# Questions and answers on a minibinder for a SERK2-like receptor kinase

The target is somatic embryogenesis receptor kinase 2-like, from the PACMAD clade of grasses.

Target sequence: MSGNNLQGPIPSEFGDLKNLISMDLYNNDISGHLPSTLGNLKSLRFLRIDQNRLTGPIPRELSGLPNLESVDFSSNDLCGTIPASGPFENVPLSSFSNNPRLKQGPGAYDARC

Starting binder, the first parent: MSKSEQEDFFEKNFPEGSTVKNLIKLYKSQGGSEDVEEDIAKLMLKLLKKNGIPPFKTVEEVKEWLRKQ

The predicted pose of the binder on its target:
């Protein structure tokens, strides 16, 4: 998956993979929005989707993931606000870098999605 | 179903970038967890059934096929 020619959007059906621990999709040509169904991945600990062409907001449903430890959304075209609750409380800002339309929270809101 | 017929079925129904092709790639990247294999195989069988008469009838047949990919 990682560093491969995975094209198009992340399928919403990936939310059915309830026991998945790691989703490594970095350095691909992935486009479109992150599906909100990724919030169903209750076993997910590691999510690496950096270096793609993702757009749209980071779904708020990801803030409810009980086991998420490490994320990387950097180098995409994501928009909206950086999540600040749940697993995101301790995520370094570098995990969101190089997303020109993504804005730092908490308390900040920019609806330019 | 012969190997040639299986290849034709997958080529016609699941182009590059499709959910089934992505599930195969995701399976290959996993560390051998039986629970993850079960999840992938169940979803794959569901998608294969939506696209005609699949070469596999059970989740276990899908698992055995995945292990050979």
């Amino acid at each position: 998956m990682s560093g491969n020619n995975l094209q198009g959007p992340i399928p919403s059906e990936f939310g059915d993979l309830k026991n998945l621990i790691s989703m490594d999709l970095y350095n691909n040509d992935i486009s479109g929005h992150l599906p909100s169904t990724l919030g169903n991945l209750k076993s997910l600990r590691f999510l690496r989707i950096d270096q793609n062409r993702l757009t749209g907001p980071i779904p708020r449903e990801l803030s409810g993931l009980p086991n998420l430890e490490s994320v990387d959304f950097s180098s995409n075209d994501l928009c909206g606000t950086i999540p600040a609750s749940g697993p995101f409380e301790n995520v370094p800002l570098s995990s969101f870098s190089n997303n020109p339309r993504l804005k730092q929270g908490p308390g900040a809101y920019d609806a330019r999605c | 179903m012969s190997k040639s017929e299986q290849e034709d079925f997958f080529e016609k129904n699941f182009p590059e970038g499709s959910t089934v092709k992505n599930l195969i790639k995701l399976y290959k990247s996993q560390g051998g967890s039986e629970d993850v294999e079960e999840d992938i195989a169940k979803l794959m069988l569901k998608l294969l059934k939506k696209n005609g008469i699949p070469p596999f009838k059970t989740v276990e047949e899908v698992k055995e096929w995945l292990r050979k990919q």

Everything said here about structure or binding comes from computation; none of it has been measured.

## 1. S18E

Problem: Ser18 of the binder lies in the loop just before its second helix. What happens when this small polar residue becomes a larger, negatively charged one?

Solution: The substitution S18E is computed to be neither favorable nor unfavorable, so the parent stays as it was. Ser18 has no steady contact with the target. Glu18 reaches the target's Gln7, touching it and hydrogen-bonding to its backbone through the side chain. Elsewhere, binder Lys46 gains a salt bridge with target Asp16, and Leu43 gains contact with target Phe14 and Leu17. The contacts alone don't explain why these additions bring no predicted gain.

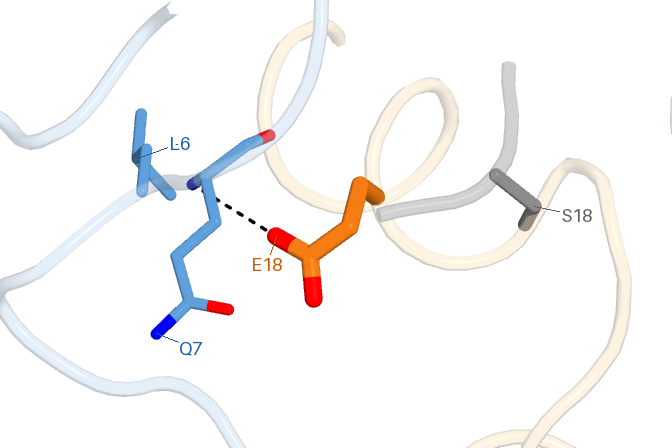
S18E close-up, with the old side chain in gray, the new one in orange, and target residues Leu6 and Gln7 in blue. In every panel, a dashed line is a polar contact in that particular model; the text follows the consensus of the predictions, so the two can differ.

## 2. Q30N

Problem: Gln30 sits on the second helix. Asparagine carries the same amide group on a shorter side chain. Does the shortening matter?

Solution: Predicted binding is stronger with Q30N, and this variant becomes the new parent. Gln30 makes only marginal contact with target Leu20 and Ser22. Asn30 packs against both, and its side chain hydrogen-bonds to the backbone of Ile21 and Ser22. A plausible reason is that the shorter amide fits better beside this stretch of exposed backbone. The credit is shared, though, because the whole binder settles differently: Thr19 and the binder's own Phe14 now meet target Leu6, while Asn22, Leu23 and Lys25 each lose a contact.

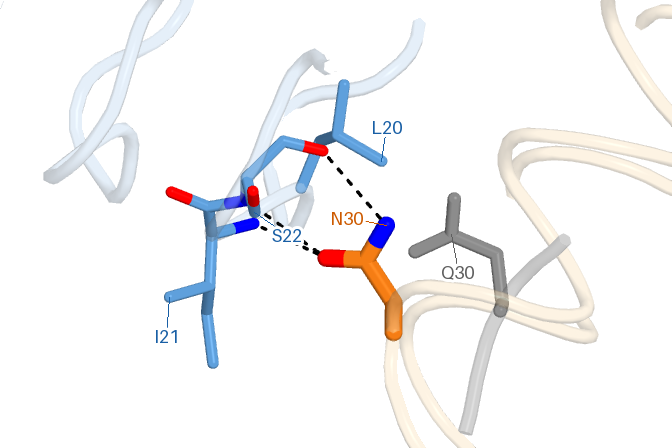
Q30N close-up, with target residues Leu20, Ile21 and Ser22.

## 3. D39L

Problem: Asp39, on the third helix, faces a polar part of the target. Can a greasy leucine take its place?

Solution: D39L is predicted to bind far more weakly, and the parent is kept. The side chain of Asp39 hydrogen-bonds to the backbone of target Lys18 and Asn19 and to the Asn19 side chain, while also packing on Leu17 and Asn19. Leu39 keeps only the contact with Leu17. Leucine cannot form side-chain hydrogen bonds, so part of the predicted loss probably comes from leaving those polar groups facing a greasy side chain.

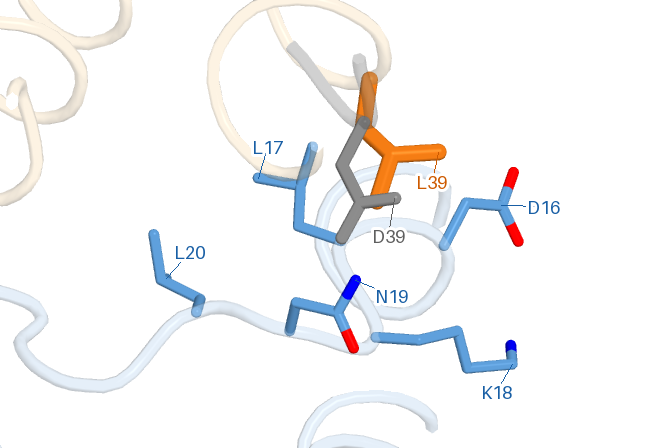
D39L close-up, with target residues Asp16, Leu17, Lys18, Asn19 and Leu20.

## 4. N22M

Problem: In the current parent, which carries Asn30, Asn22 sits on the second helix and touches only target Leu25. What does a long, flexible, hydrophobic side chain do there?

Solution: N22M is expected to enhance affinity, and it joins Q30N in the new parent. Met22 packs against target Leu6, Phe14, Leu25 and Ile30, where Asn22 had one neighbor. These are all hydrophobic residues, so methionine likely suits them better than a polar amide does. The binder shifts again as a whole: Lys25 picks up target Leu25, while Thr19 and the binder's Phe14 give up their contacts with Leu6. The gain therefore belongs to the substitution together with the new placement.

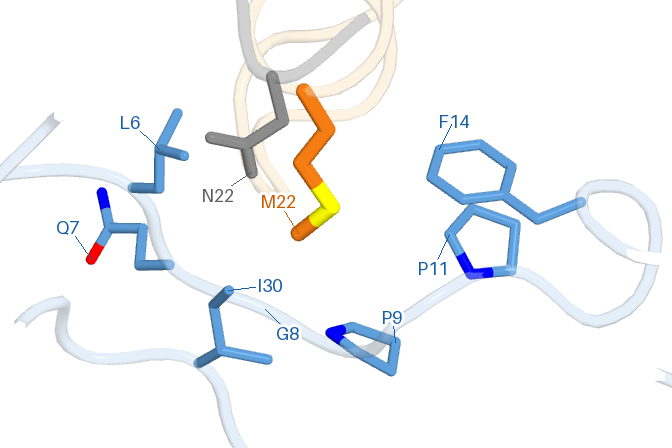
N22M close-up, with target residues Leu6, Gln7, Gly8, Pro9, Pro11, Phe14 and Ile30.

## 5. F14K

Problem: The binder's Phe14 lies in the loop ahead of the second helix. Does it matter if this aromatic residue becomes a charged lysine?

Solution: No real change in affinity is predicted for F14K, and the parent remains the one with Met22 and Asn30. Neither Phe14 nor Lys14 holds a steady contact with the target in these models. A side chain that stays clear of the partner can plausibly change character at little cost to predicted binding.

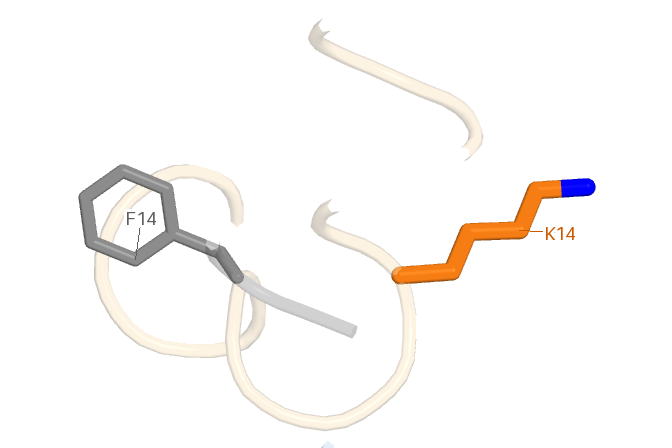
F14K close-up, with the old binder laid onto the new pose and no target residue close enough to be drawn.

## 6. S18E

Problem: The parent has changed since S18E was first tried, and Ser18 now touches the target. Does the same substitution behave differently here?

Solution: It is again computed to be about neutral, and the parent stands. Ser18 packs on target Leu6 and bonds to Gln7 twice over, backbone to backbone and from its side chain to the Gln7 backbone. Glu18 keeps the side-chain bond and rests on Gln7, but loses the backbone pairing and the Leu6 contact. Asn30 also loses its packing on Leu20. The retained hydrogen bond may offset some of what is lost.

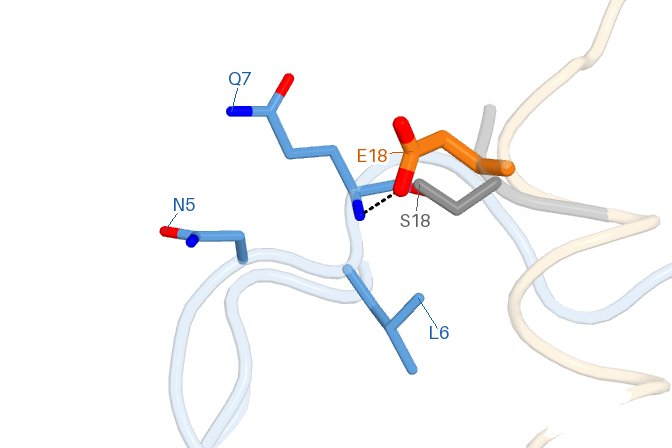
S18E close-up in the later parent, with target residues Asn5, Leu6 and Gln7.

## 7. S18D

Problem: Aspartate has the same charge as glutamate on a shorter side chain. How does it fare at position 18?

Solution: S18D leaves predicted affinity essentially unchanged, so the parent is retained. Asp18 reproduces every contact of Ser18: the packing on target Leu6, the backbone pairing with Gln7 and the side-chain bond to the Gln7 backbone. The one difference lies elsewhere, where Met22 loses its contact with Leu6. With the local contacts preserved, a flat result is unsurprising.

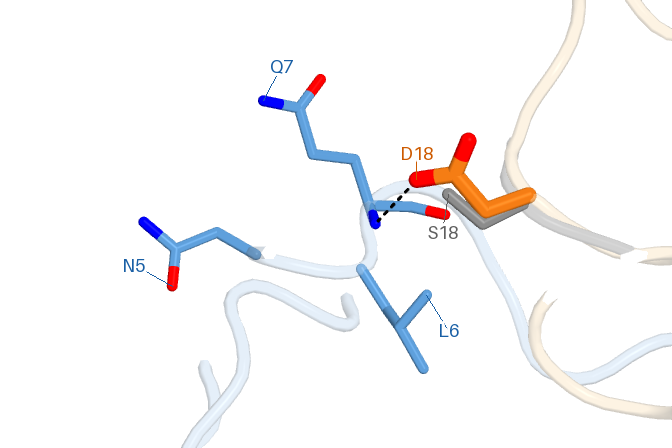
S18D close-up, with target residues Asn5, Leu6 and Gln7.

## 8. K25A

Problem: Lys25, on the second helix, lies against target Leu25. What if its long charged side chain is cut back to a methyl group?

Solution: K25A makes no clear difference to predicted binding, and the parent is unchanged. Ala25 only grazes target Met1 and Leu25, and Met22 loses its contact with Leu6. Lysine makes no salt bridge or hydrogen bond here, which may be why so little seems to depend on it.

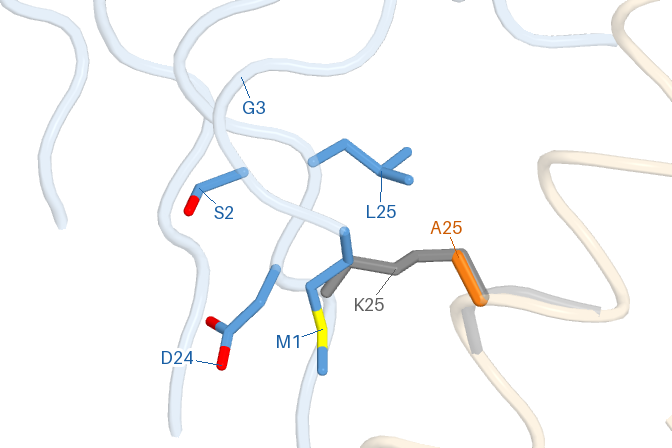
K25A close-up, with target residues Met1, Ser2, Gly3, Asp24 and Leu25.

## 9. D39P

Problem: Leucine has been tried at position 39. Proline also lacks a polar side chain, and it is usually awkward within a helix. What does it do?

Solution: D39P is predicted to bind about as tightly as the parent, which is kept. Like leucine, Pro39 loses every hydrogen bond that Asp39 makes to target Lys18 and Asn19, and keeps only the packing on Leu17. One new contact appears: the backbone of Asp35 hydrogen-bonds to Asn19. That may compensate in part, but the contacts don't fully explain why proline is tolerated when leucine is not. Losing the bonds of Asp39 cannot be the whole story of D39L.

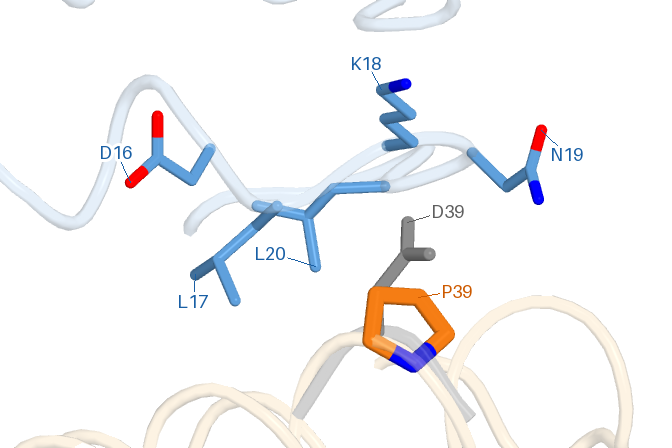
D39P close-up, with target residues Asp16, Leu17, Lys18, Asn19 and Leu20.

## 10. L26N

Problem: Leu26 sits on the second helix among target Phe14, Leu20, Met23 and Leu25. Can a polar asparagine replace it?

Solution: Predicted affinity barely moves with L26N, and the parent holds its place. Asn26 gives up all four hydrophobic neighbors and instead contacts target Asp24, with a side-chain hydrogen bond to its backbone. The binder also shifts. Its Phe14 gains Leu6, and Pro15 and Ser18 gain packing on Gln7, while Thr19 loses Pro11 and Met22 loses Leu6 and the target's Phe14. The new contacts may roughly balance the old, but the shift blurs any verdict on the residue itself.

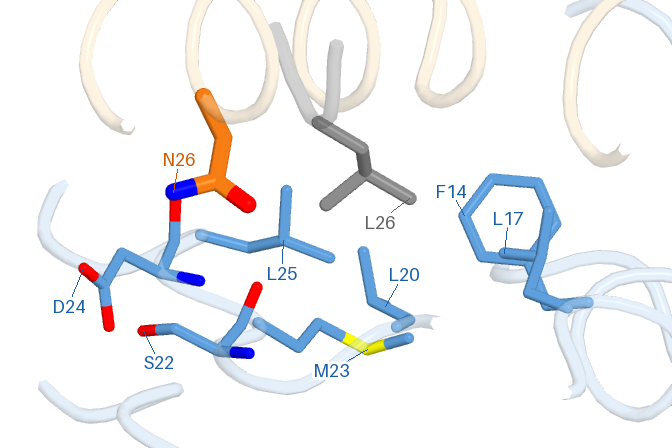
L26N close-up, with target residues Phe14, Leu17, Leu20, Ser22, Met23, Asp24 and Leu25.

## 11. K25Q

Problem: Glutamine is uncharged but can still hydrogen-bond. Does it improve on lysine at position 25?

Solution: K25Q is computed to be neutral, and the parent carries on. The contacts look richer: Gln25 packs on target Met1 and Leu25, and its side chain bonds to the backbone of Met1, Ser2 and Asp24 and to the side chain of Ser2. Yet no predicted gain follows. Since alanine is also neutral here, this position seems to have little influence on predicted affinity.

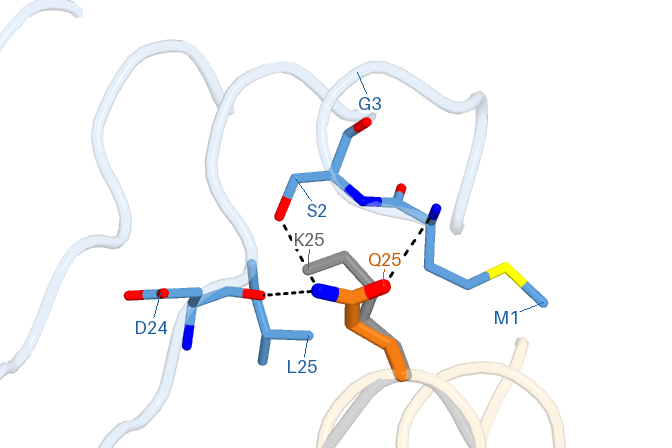
K25Q close-up, with target residues Met1, Ser2, Gly3, Asp24 and Leu25.

## 12. E16S

Problem: Glu16 is a charged residue in the loop before the second helix. Is its charge useful?

Solution: E16S gives no meaningful change in predicted affinity, leaving the parent in place. Neither Glu16 nor Ser16 steadily contacts the target, and the only recorded difference is that Met22 loses Leu6. Being out of reach is the likely reason the charge can go.

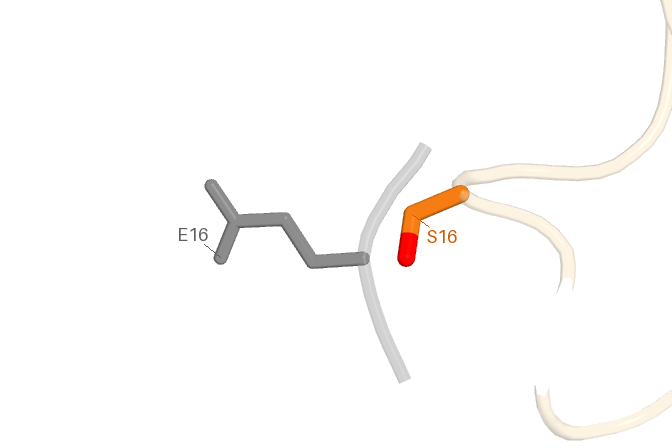
E16S close-up, with no target residue close enough to be drawn.

## 13. I40V

Problem: Ile40, on the third helix, sits at the edge of target Leu17. Does trimming it to valine matter?

Solution: Predicted binding is level with the parent, which stays. Ile40 and Val40 both make only a glancing contact with Leu17. The two side chains are similar in shape and greasiness, so a flat result fits.

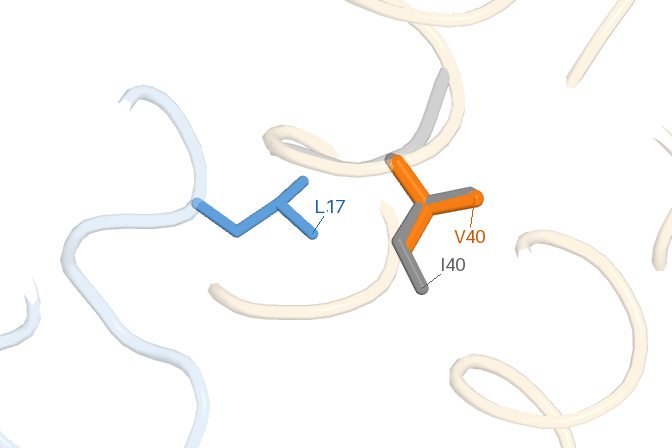
I40V close-up, with target residue Leu17.

## 14. L43V

Problem: Leu43, also on the third helix, packs on target Glu13, Phe14 and Leu17. Is a smaller hydrophobic residue enough?

Solution: L43V is expected neither to enhance nor to reduce affinity noticeably, and the parent is kept. Val43 holds on to Glu13 and Leu17 but exchanges Phe14 for Asp16. Nearby, Ile40 gains Leu17, Lys46 gains Glu13 and Leu47 gains Pro11. These neighbors may make up for the smaller side chain.

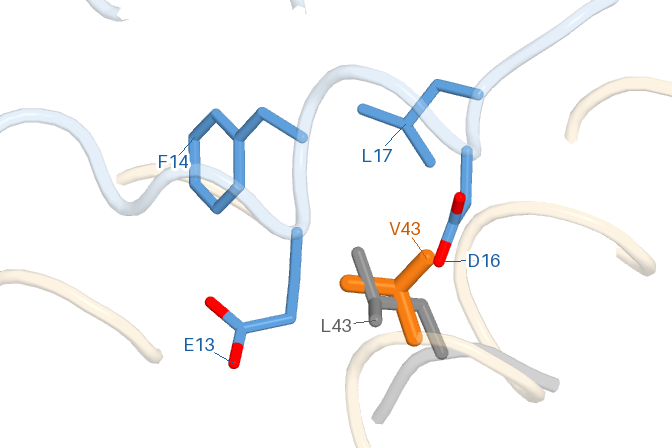
L43V close-up, with target residues Glu13, Phe14, Asp16 and Leu17.

## 15. G17A

Problem: Gly17, in the loop before the second helix, lies near target Gln7 and Gly8. What does one added methyl group do?

Solution: G17A comes out even with the parent in predicted affinity, so nothing is carried forward. Gly17 only brushes Gln7 and Gly8, and Ala17 has no steady contact at all, while neighboring Ser18 gains packing on Gln7. So slight a contact is probably worth little.

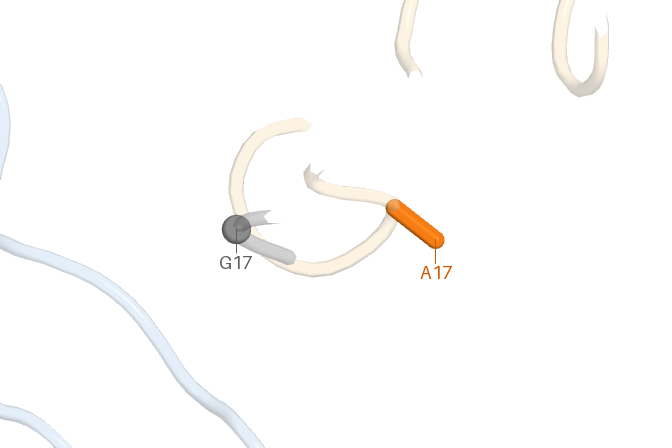
G17A close-up, with the old binder laid onto the new pose and no target residue close enough to be drawn.

## 16. I40L

Problem: Leucine is the same size as Ile40 but branches differently. Can it make more of target Leu17?

Solution: It does make firmer contact, but I40L shows no clear predicted gain, and the parent stands. Leu40 packs on Leu17, where Ile40 only skims it. With valine neutral too, contact at this edge seems to add little.

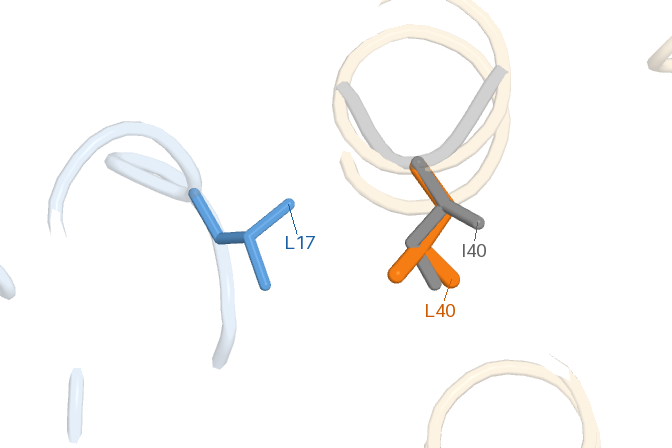
I40L close-up, with target residue Leu17.

## The final design

The best design is the parent from the fourth trial, carrying Q30N and N22M. It is predicted to bind far more tightly than the starting binder, and its modelled interface is a confident one.

Final binder: MSKSEQEDFFEKNFPEGSTVKMLIKLYKSNGGSEDVEEDIAKLMLKLLKKNGIPPFKTVEEVKEWLRKQ

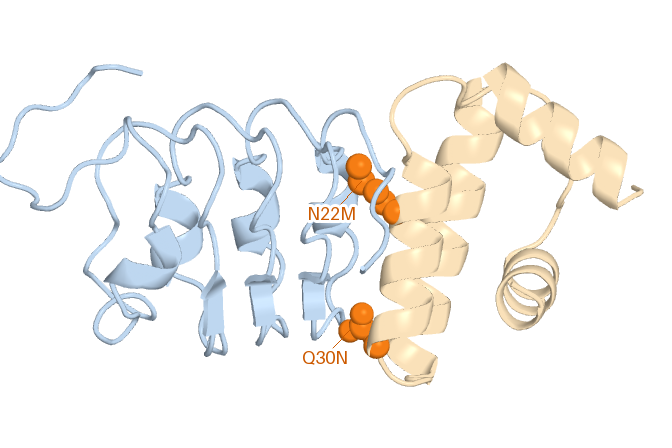
The whole final complex, with the target in pale blue, the binder in pale orange, and the side chains that differ from the start as orange spheres.

## What this target wants from a binder

The predictions favor a binder that lays two helices on the target. On the second helix, position 22 favors a long hydrophobic side chain among Leu6, Phe14, Leu25 and Ile30, and position 30 favors a short amide that can bond to the backbone of Ile21 and Ser22. Both gains came with a shift of the whole binder, so neither is purely local. Leu26 adds hydrophobic packing, yet asparagine is tolerated there.

On the third helix, Asp39 suits the polar stretch at Lys18 and Asn19. Leucine there is the one change to avoid, although the neutral proline shows that the aspartate's bonds are not strictly required. Leu43 can shrink to valine. Lys46 and Lys50 suit the acidic Asp16 and Glu13, with which they form salt bridges, but neither was varied.

Positions 14, 16, 17, 18, 25 and 40 look permissive to the substitutions tried. Position 25 also carries a caution: more contacts, even hydrogen bonds, do not guarantee stronger predicted binding.